The target is MW0995, a UPF0358 protein from Staphylococcus aureus. The site considered here is mostly helical, mixes acidic and hydrophobic side chains, and includes a loop and the chain's C-terminal tail.

Target sequence: MAKQATMKNAALKQLTKDADEILHLIKVQLDNLTLPSCPLYEEVLDTQMFGLQKEVDFAVKLGLVDREDGKQIMLRLEKELSKLHEAFTLV

Starting antibody Fv: VH: QVQLQQWGAGLLKPSETLSLTCAVYGGRSRSTVWSWIRQPPGKGLEWIGEIMHFGSGKYNPSLKSRVTMSVDTSKNQFSLKVSSVTAADTAVYFCARSGFLSVFGKVWGKGTTVTVSS VL: QSVLTQPPSASGTPGQRVSISCSGSSSNIERRRVWWYQQLPGTAPKLLIFLNSFRPSGVPDRFSGSKSGTSASLAISGLRSEDEADYYCAAYDSSTKVHVFGTGTKVTVL

Modelled complex:
């Protein structure tokens, strides 16, 4: 139905917005990381990723977001996190 | 405290597929890096590859065509498969885990001995 | 190229200082941080040094790491019999985008 499709679109857009906020934090850290010896930063980003995963899980359980679309949201963040992980090895 | 437990078939014939699994206990895994490393008898360590929770990964180019790594997110388990094994794949295989700001895992499994017979 | 070269062996008497070199290249050690692992016989490797020179909790301060140019070094001061093990350096290699272990050094306590 058109209203149910609109609700699904709204849910996916909201999750994407939430993901973009975390993506911004990762990119800011990537641009300003001089010493990756701050365990608090790792814990903060891990907590943010965990929170978003819970939002995605909820939306999938309610049928508002396909499981694959939810996985792609998380994977996009993980790809940026992988860049941060790689940058951690720089002098 | 995070601990790793690993298992899989230890004796294979040439051309079979090696399949190993590593389970993580304690802690979250959303932002962790899981690695596989192997050590042939009497030789040094060789990095096989690494994978993150949602499937982002890198593989040693010398092994990439034969290696598949995967994550079972519901069980916090990750697996290694090496296809078309030969005697050169005989080794102790280790899994290792790290946070995304730590390279080469602080925590290692105890190893699984894999022998490829002739 | 994607190989970190270590001497195959090193030895010393108790109390001496032993140094282990790790020779790499501009695509790894020069621009990347170095890890060191200790592997006691029959066991999994244990992280000894990370980020060139930092020690994890529980690693004695007689273990120290450094790097210069394309080479890194692990030093063991006050050598003890329990230090008899294999030692591996490790670094990320940006040209192949993989982690590379050194060839390994067996330390013998005489």
């Amino acid at each position: 139905m058109a209203k149910q499709a609109t609700m699904k679109n709204a849910a996916l857009k909201q999750l994407t917005k939430d993901a973009d906020e975390i993506l911004h934090l990762i990119k800011v850290q990537l641009d300003n990381l001089t010493l990756p010896s701050c365990p608090l930063y790792e814990e903060v980003l891990d907590t943010q990723m965990f929170g978003l995963q819970k939002e995605v899980d909820f939306a999938v359980k309610l049928g508002l977001v396909d499981r694959e679309d939810g996985k792609q949201i998380m994977l996009r963040l993980e790809k940026e996190l992988s860049k941060l992980h790689e940058a951690f090895t720089l002098v | 405290q995070v601990q790793l437990q690993q298992w899989g078939a230890g004796l294979l014939k040439p051309s079979e597929t090696l399949s190993l699994t590593c389970a993580v206990y304690g802690g979250r895994s959303r932002s962790t890096v899981w690695s596989w490393i192997r050590q042939p008898p009497g030789k040094g360590l060789e990095w096989i590859g690494e994978i993150m929770h949602f499937g982002s990964g890198k593989y040693n180019p010398s092994l990439k065509s034969r290696v598949t790594m995967s994550v079972d997110t519901s069980k916090n388990q990750f697996s290694l498969k090496v296809s078309s094994v030969t005697a050169a794949d005989t080794a102790v295989y280790f899994c290792a885990r790290s946070g995304f700001l730590s390279v080469f895992g602080k925590v290692w499994g105890k190893g699984t001995t894999v022998t490829v017979s002739s | 190229q994607s190989v970190l070269t270590q001497p195959p062996s090193a030895s010393g008497t108790p109390g001496q200082r032993v140094s282990i070199s790790c020779s790499g290249s501009s695509s790894n050690i020069e621009r990347r941080r170095v890890w060191w692992y200790q592997q006691l016989p029959g066991t999994a490797p244990k992280l000894l040094i990370f980020l060139n020179s930092f020690r994890p909790s529980g690693v004695p301060d007689r273990f120290s790491g450094s790097k210069s140019g394309t080479s890194a070094s692990l030093a063991i001061s006050g050598l003890r019999s329990e230090d008899e093990a294999d030692y591996y350096c490790a670094a990320y290699d940006s040209s192949t985008k993989v982690h590379v272990f050194g060839t390994g050094t067996k330390v013998t306590v005489l």

Residues are numbered sequentially along each chain, not by an antibody scheme. Binder residues are marked VH or VL; unmarked residues belong to the target. All structures and outcomes here are computed predictions, untested by experiment.

## Variant 1

The starting design is the first incumbent, or best design so far, and has no reliable placement on the target. The changes are VH Arg28 to Asp and VH Phe54 to Tyr. Predicted binding stays about the same. Reversing a charge and adding a hydroxyl leave the placement uncertain, and neither change is kept.

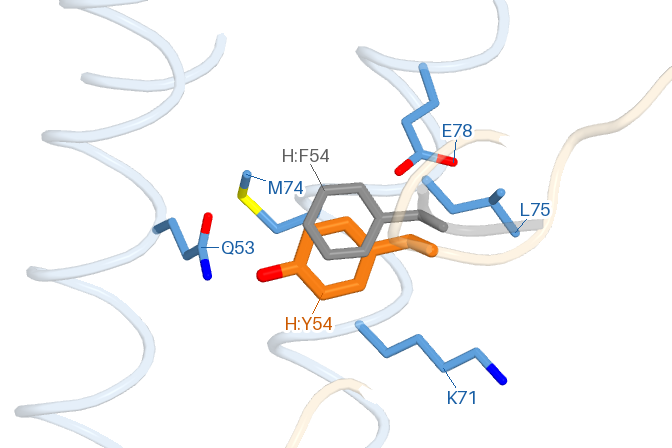
VH Phe54 to Tyr beside Met74, Leu75 and Glu78, with the old side chain gray, the new one orange and target residues blue. These views use one predicted model apiece and draw its polar contacts as dashes; only those that persist from model to model count as bonds in the text.

## Variant 2

VH Val33 to Arg, VH Met52 to Tyr and VL Arg31 to Met come next, with no established contacts to lose. This variant is a poorer predicted binder and is dropped. Its placement is also unresolved, so contacts cannot say why.

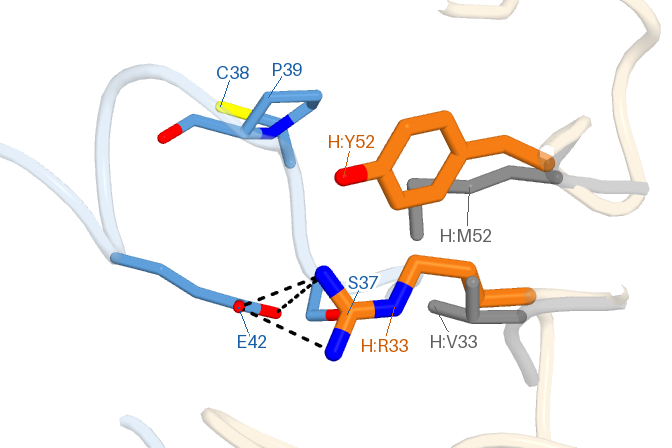
VH Met52 to Tyr and VH Val33 to Arg near Ser37, Cys38, Pro39 and Glu42, with the old binder overlaid on the new pose.

## Variant 3

Again from the unplaced start, VH Arg30 to Phe and VH Ser31 to Lys alter CDR-H1, and VH Ser56 to Thr alters CDR-H2. The modelled interaction gets stronger, making this the incumbent.

A defined pose appears. VH Phe30 lies against Met49 and Phe50, VH Lys31 meets Asp46, and VH Thr56 hydrogen-bonds to Glu78 through backbone and side chain. A ring on a hydrophobic patch and polar groups beside acids plausibly help, though their contributions cannot be separated.

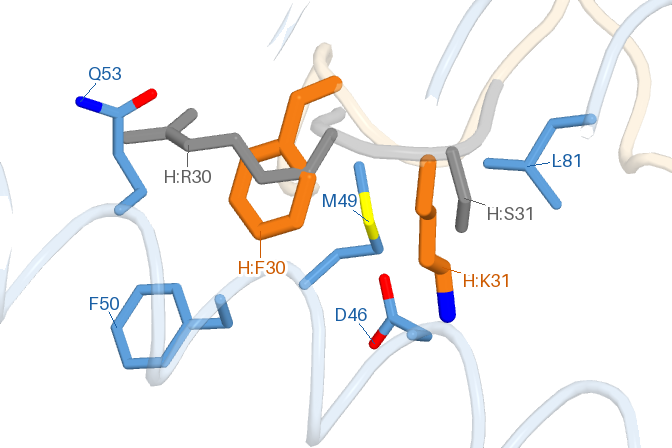
VH Arg30 to Phe and VH Ser31 to Lys beside Asp46, Met49 and Phe50.

## Variant 4

VH Phe54 to Leu replaces a ring touching Gln53, Met74, Leu75 and Glu78. VL Arg33 to Tyr replaces a residue that hydrogen-bonds to the Thr89 and Leu90 backbones and touches Val91. The predicted effect is neutral, and the incumbent stays. VH Leu54 keeps all those partners except Gln53, while VL Tyr33 rests on Leu35 and Val91 without the hydrogen bonds.

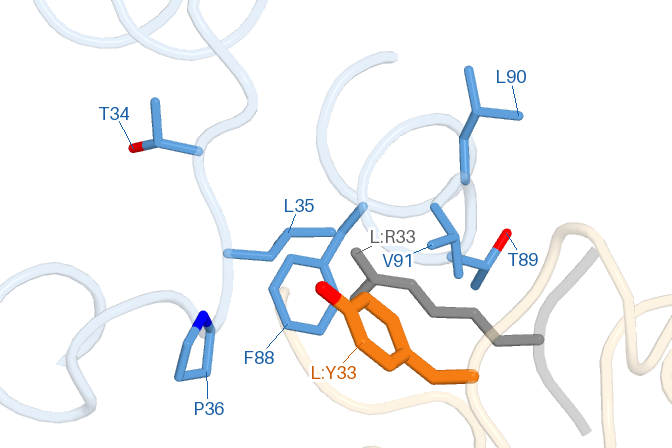
VL Arg33 to Tyr near Leu35, Thr89, Leu90 and Val91.

## Variant 5

VH Arg28 to Phe replaces a CDR-H1 residue that forms a salt bridge with Asp46 and touches Phe50. VL Arg33 to Phe revisits the CDR-L1 arginine on the target's tail. The pair is predicted to strengthen binding and is carried forward.

VL Phe33 settles against Phe88 and Leu90, VH Phe28 has no lasting partner, and VH Met52 loses Leu81. Hydrophobic packing at the tail may compensate, but the contacts do not clearly explain the gain.

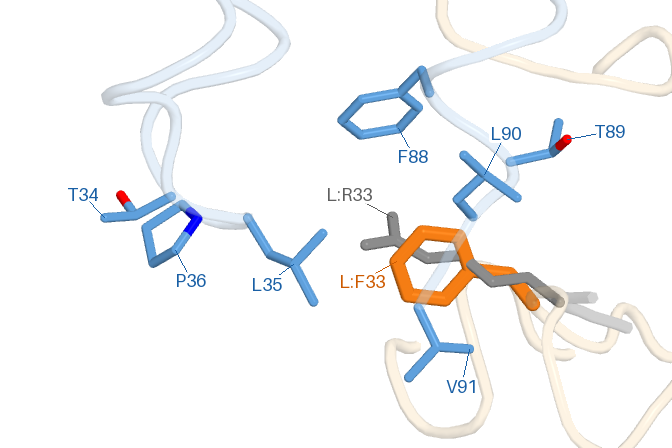
VL Arg33 to Phe near Leu35, Phe88 and Leu90.

## Variant 6

The changes are VH His53 to Met, whose backbone bonds to Glu78; VL Phe33 to Tyr, against Phe88 and Leu90; and VL Phe54 to Asn, against Leu35. Predicted binding is essentially unchanged, so none is kept.

The Glu78 bond survives, VL Tyr33 moves to Val91, and VL Asn54 loses steady contact. VH Val103 gains His85 and Thr89 while CDR-H1 loses hydrogen bonds to Asp46, perhaps an even trade.

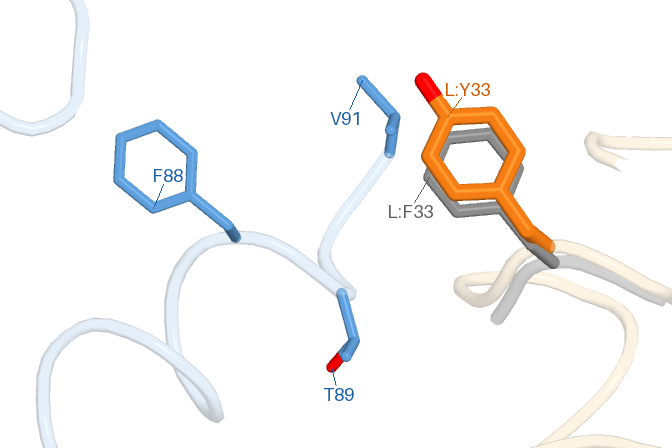
VL Phe33 to Tyr near Phe88, Thr89 and Val91, with the old binder overlaid on the new pose.

## Variant 7

In CDR-H3, VH Phe100 to Leu shrinks a side chain touching Glu42, Leu45, Leu81 and His85, and VH Ser102 to Thr enlarges one grazing Glu42 and His85. VL Arg32 to Ser replaces a residue that bonds to the Glu86 backbone and touches Thr89. The modelled interaction holds level, and the incumbent remains.

VH Leu100 retains Leu81 and His85, VH Thr102 reaches Phe88, and VL Ser32 only brushes the tail. New packing may offset lost hydrogen bonds.

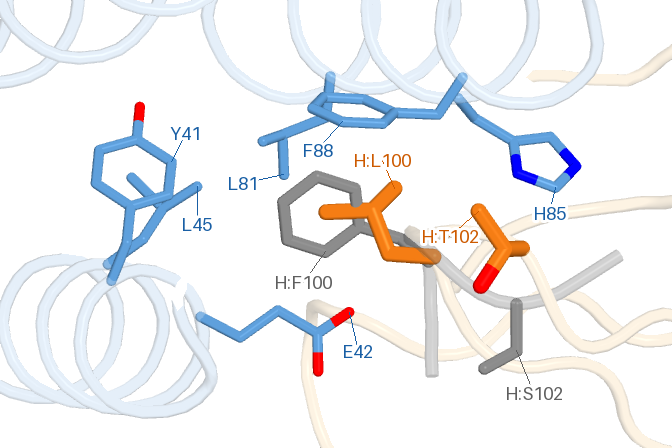
VH Phe100 to Leu and VH Ser102 to Thr near Glu42, Leu81, His85 and Phe88.

## Variant 8

This variant combines VH Phe54 to Leu, against Met74, Leu75 and Glu78; VH Phe100 to Leu, among Glu42, Leu45, Leu81 and His85; and VL Phe33 to Tyr, against Phe88 and Leu90. It is a better predicted binder and becomes the incumbent.

VH Leu54 preserves its contacts, and VH Leu100 loses Leu45 but adds a backbone hydrogen bond to Glu42. VL Tyr33 pairs backbone to backbone with Thr89 and touches Val91. Each change has already appeared in a neutral variant, so the benefit seems to depend on context.

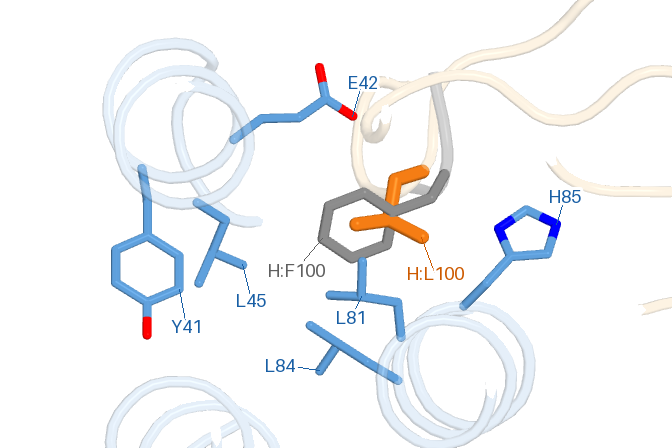
VH Phe100 to Leu among Glu42, Leu45, Leu81 and His85.

## Variant 9

VH Val103 to Gly removes a side chain resting on Phe88, and VL Glu30 to Gly removes one with no steady partner. Expected binding hardly moves, and neither is adopted. VH Gly103 only skims Phe88 and VH Phe30 loses Phe50, possibly balanced by a new hydrogen bond from VH Ser102 to Glu42.

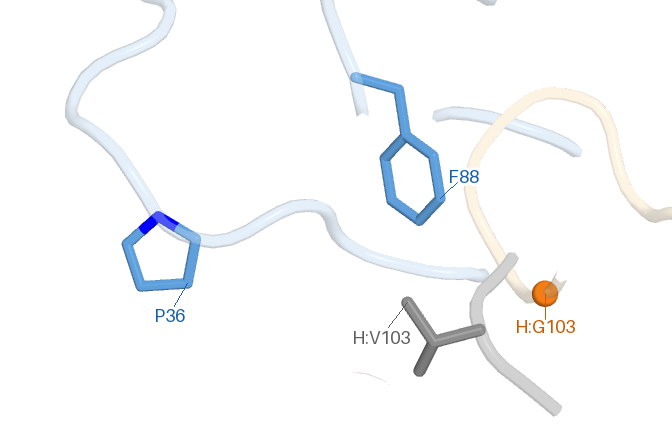
VH Val103 to Gly near Pro36 and Phe88.

## Variant 10

VH Lys31 to Leu removes a positive charge that lies along Glu42, Glu43 and Asp46 and forms a salt bridge with Glu43. VH Met52 to Phe stiffens a side chain touching Glu78, Leu81 and Ser82. The predicted effect is negative, and both are discarded.

VH Leu31 gains Leu45 and Leu81, and VH Phe52 adds His85. However, the salt bridge disappears, as does the VH Leu100 bond to Glu42. Extra packing apparently fails to repay polar losses at this acidic patch.

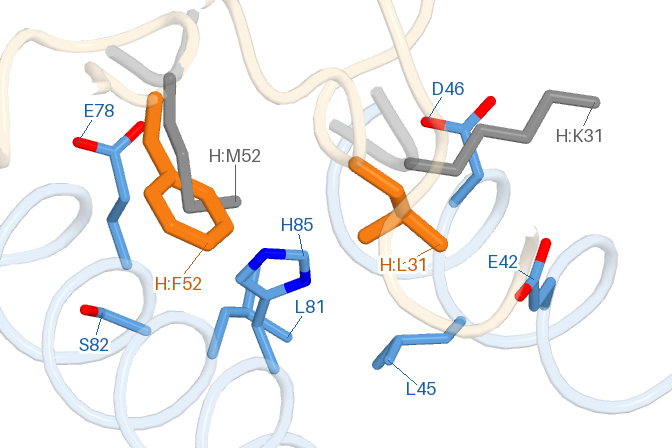
VH Lys31 to Leu and VH Met52 to Phe near Glu42, Asp46, Leu81 and His85.

## Variant 11

VH Phe30 to Gln replaces the ring contacting Asp46, Met49, Phe50 and Met74. With it come VH Glu50 to Gln, at the edge of His85, and VH His53 to Asn, backbone-bonded to Glu78. This is a comparable predicted binder, so the incumbent stands.

The pose shifts: VH Gln30 keeps only Phe50, VH Gln50 has no steady partner, and VH Asn53 still holds Glu78. New hydrogen bonds from VH Thr32 to Asp46 may make up for the lost packing.

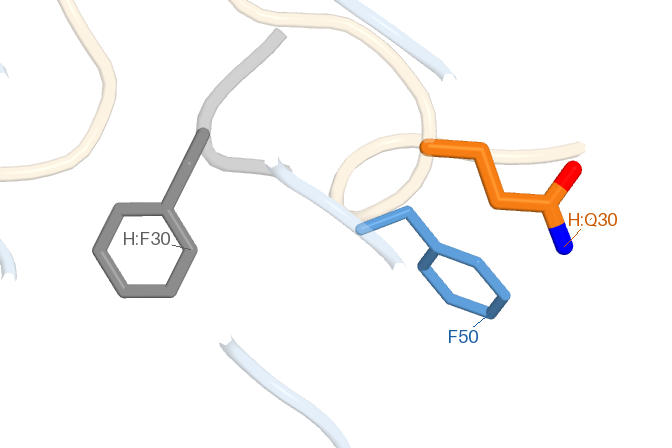
VH Phe30 to Gln beside Phe50, with the old binder overlaid on the new pose.

## Variant 12

VH Glu50 to Val alters the marginal His85 contact. VL Arg32 to Tyr replaces a hydrogen-bond partner of Thr89 and the Glu86 backbone, and VL Tyr33 to Phe alters the residue paired with the Thr89 backbone. The modelled interaction gets weaker, and the variant is set aside.

VH Val50 makes no lasting contact. Both VL rings touch the tail but lack those hydrogen bonds, a plausible cause alongside VH Leu100 losing Glu42.

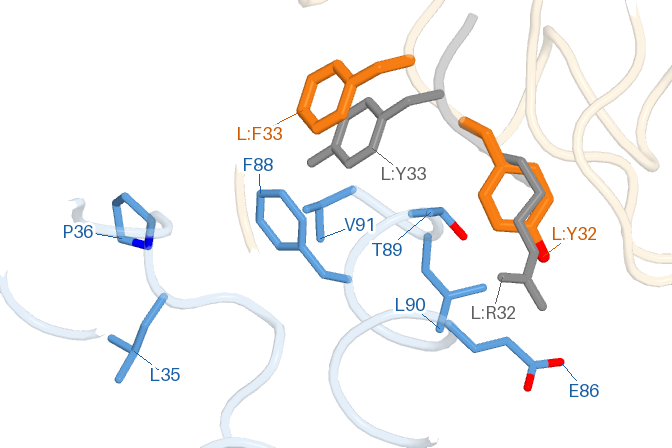
VL Arg32 to Tyr and VL Tyr33 to Phe near Glu86, Thr89, Leu90 and Val91.

## Variant 13

The changes are VH Phe30 to Arg, on the patch around Met49 and Phe50; VH Lys31 to Met, at the Glu43 salt bridge; and VH Leu54 to Tyr, against Met74, Leu75 and Glu78. They are predicted to weaken binding greatly and are rejected.

No reliable pose remains. One inference is that CDR-H1 now mismatches its surroundings, offering charge to a hydrophobic patch and a nonpolar chain to acids; the bulkier tyrosine may also contribute.

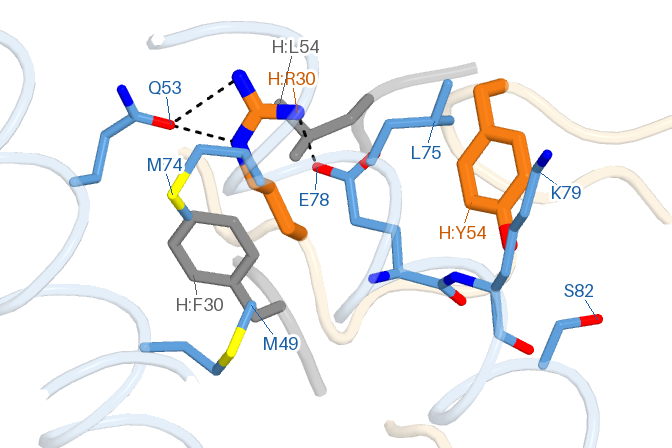
VH Phe30 to Arg and VH Leu54 to Tyr near Met49, Met74, Leu75 and Glu78.

## Variant 14

VH Glu50 to Gln, near His85, joins VH Gly55 to Lys, whose backbone bonds to Glu78, and VH Leu101 to Tyr, nestled among Ser37, Glu42, Leu84 and Phe88. The result is a far poorer predicted binder, and the incumbent is retained.

With the placement uncertain, no new contacts can be read. VH Gln50 appears in neutral variant 11, so suspicion falls on the others: the loop may need glycine's backbone freedom, or tyrosine may crowd the leucine's space.

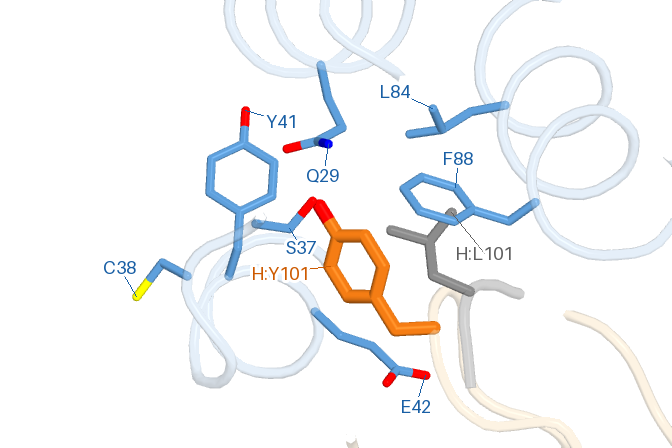
VH Leu101 to Tyr near Tyr41, Glu42, Leu84 and Phe88.

## Variant 15

VH His53 to Met, at a backbone bond to Glu78, is paired with VL Glu30 to Gly, which has no steady contact. The predicted effect is positive, and both are kept.

VH Met53 retains the bond, VL Gly30 stays unengaged, and VL Tyr33 gains Leu35. Glycine might let CDR-L1 settle differently, but the contacts explain little, and each change also occurs in a neutral variant.

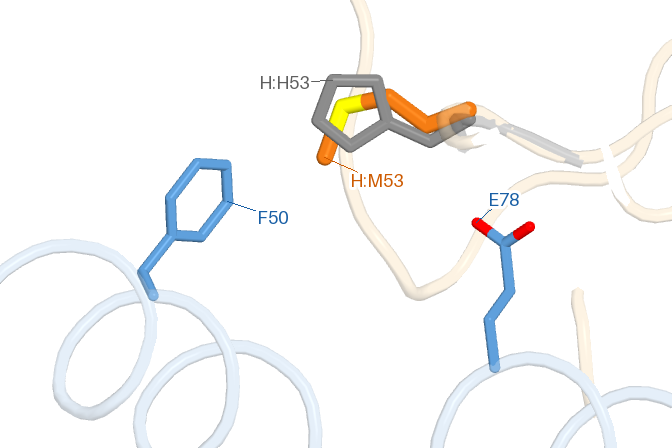
VH His53 to Met near Phe50 and Glu78.

## What the predictions favor

Variant 15 is the overall best, a far better predicted binder than the start. It carries VH Phe28, Phe30, Lys31, Met53, Leu54, Thr56 and Leu100, with VL Gly30 and Tyr33.

Final design: VH: QVQLQQWGAGLLKPSETLSLTCAVYGGFSFKTVWSWIRQPPGKGLEWIGEIMMLGTGKYNPSLKSRVTMSVDTSKNQFSLKVSSVTAADTAVYFCARSGLLSVFGKVWGKGTTVTVSS VL: QSVLTQPPSASGTPGQRVSISCSGSSSNIGRRYVWWYQQLPGTAPKLLIFLNSFRPSGVPDRFSGSKSGTSASLAISGLRSEDEADYYCAAYDSSTKVHVFGTGTKVTVL

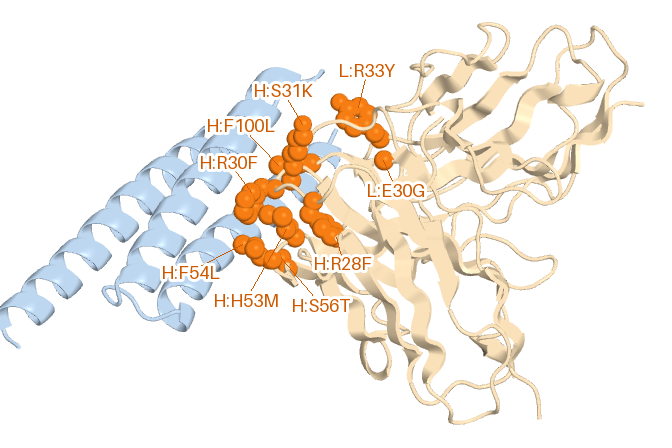
The final complex, with the target pale blue, the binder pale orange and side chains that differ from the start as orange spheres.

In CDR-H1, the predictions favor a hydrophobic ring at VH 30 for Met49, Phe50 and Met74, although glutamine is tolerated in a shifted pose, and a positive side chain at VH 31 for Glu43. CDR-H2 holds Glu78 through the backbone of VH 53 to 56. It accepts several side chains at VH 53, with methionine at VH 52, leucine or phenylalanine at VH 54, glycine at VH 55 and threonine at VH 56 completing the loop.

In CDR-H3, leucines at VH 100 and 101 cover Leu81, Leu84, His85 and Phe88 while their backbones bond to Glu42. VL Arg31, VL Arg32 and VL Tyr33 hydrogen-bond to the tail, and VH Lys58 and VL Lys97 form salt bridges with Glu86.

Because the changes come in groups, the cautions are inferences. The predictions disfavor arginine at VH 30, nonpolar residues at VH 31, aromatic rings at VH 52, added bulk at VH 55 or 101, and giving up the hydrogen bonds of VL Arg32 and VL Tyr33 together.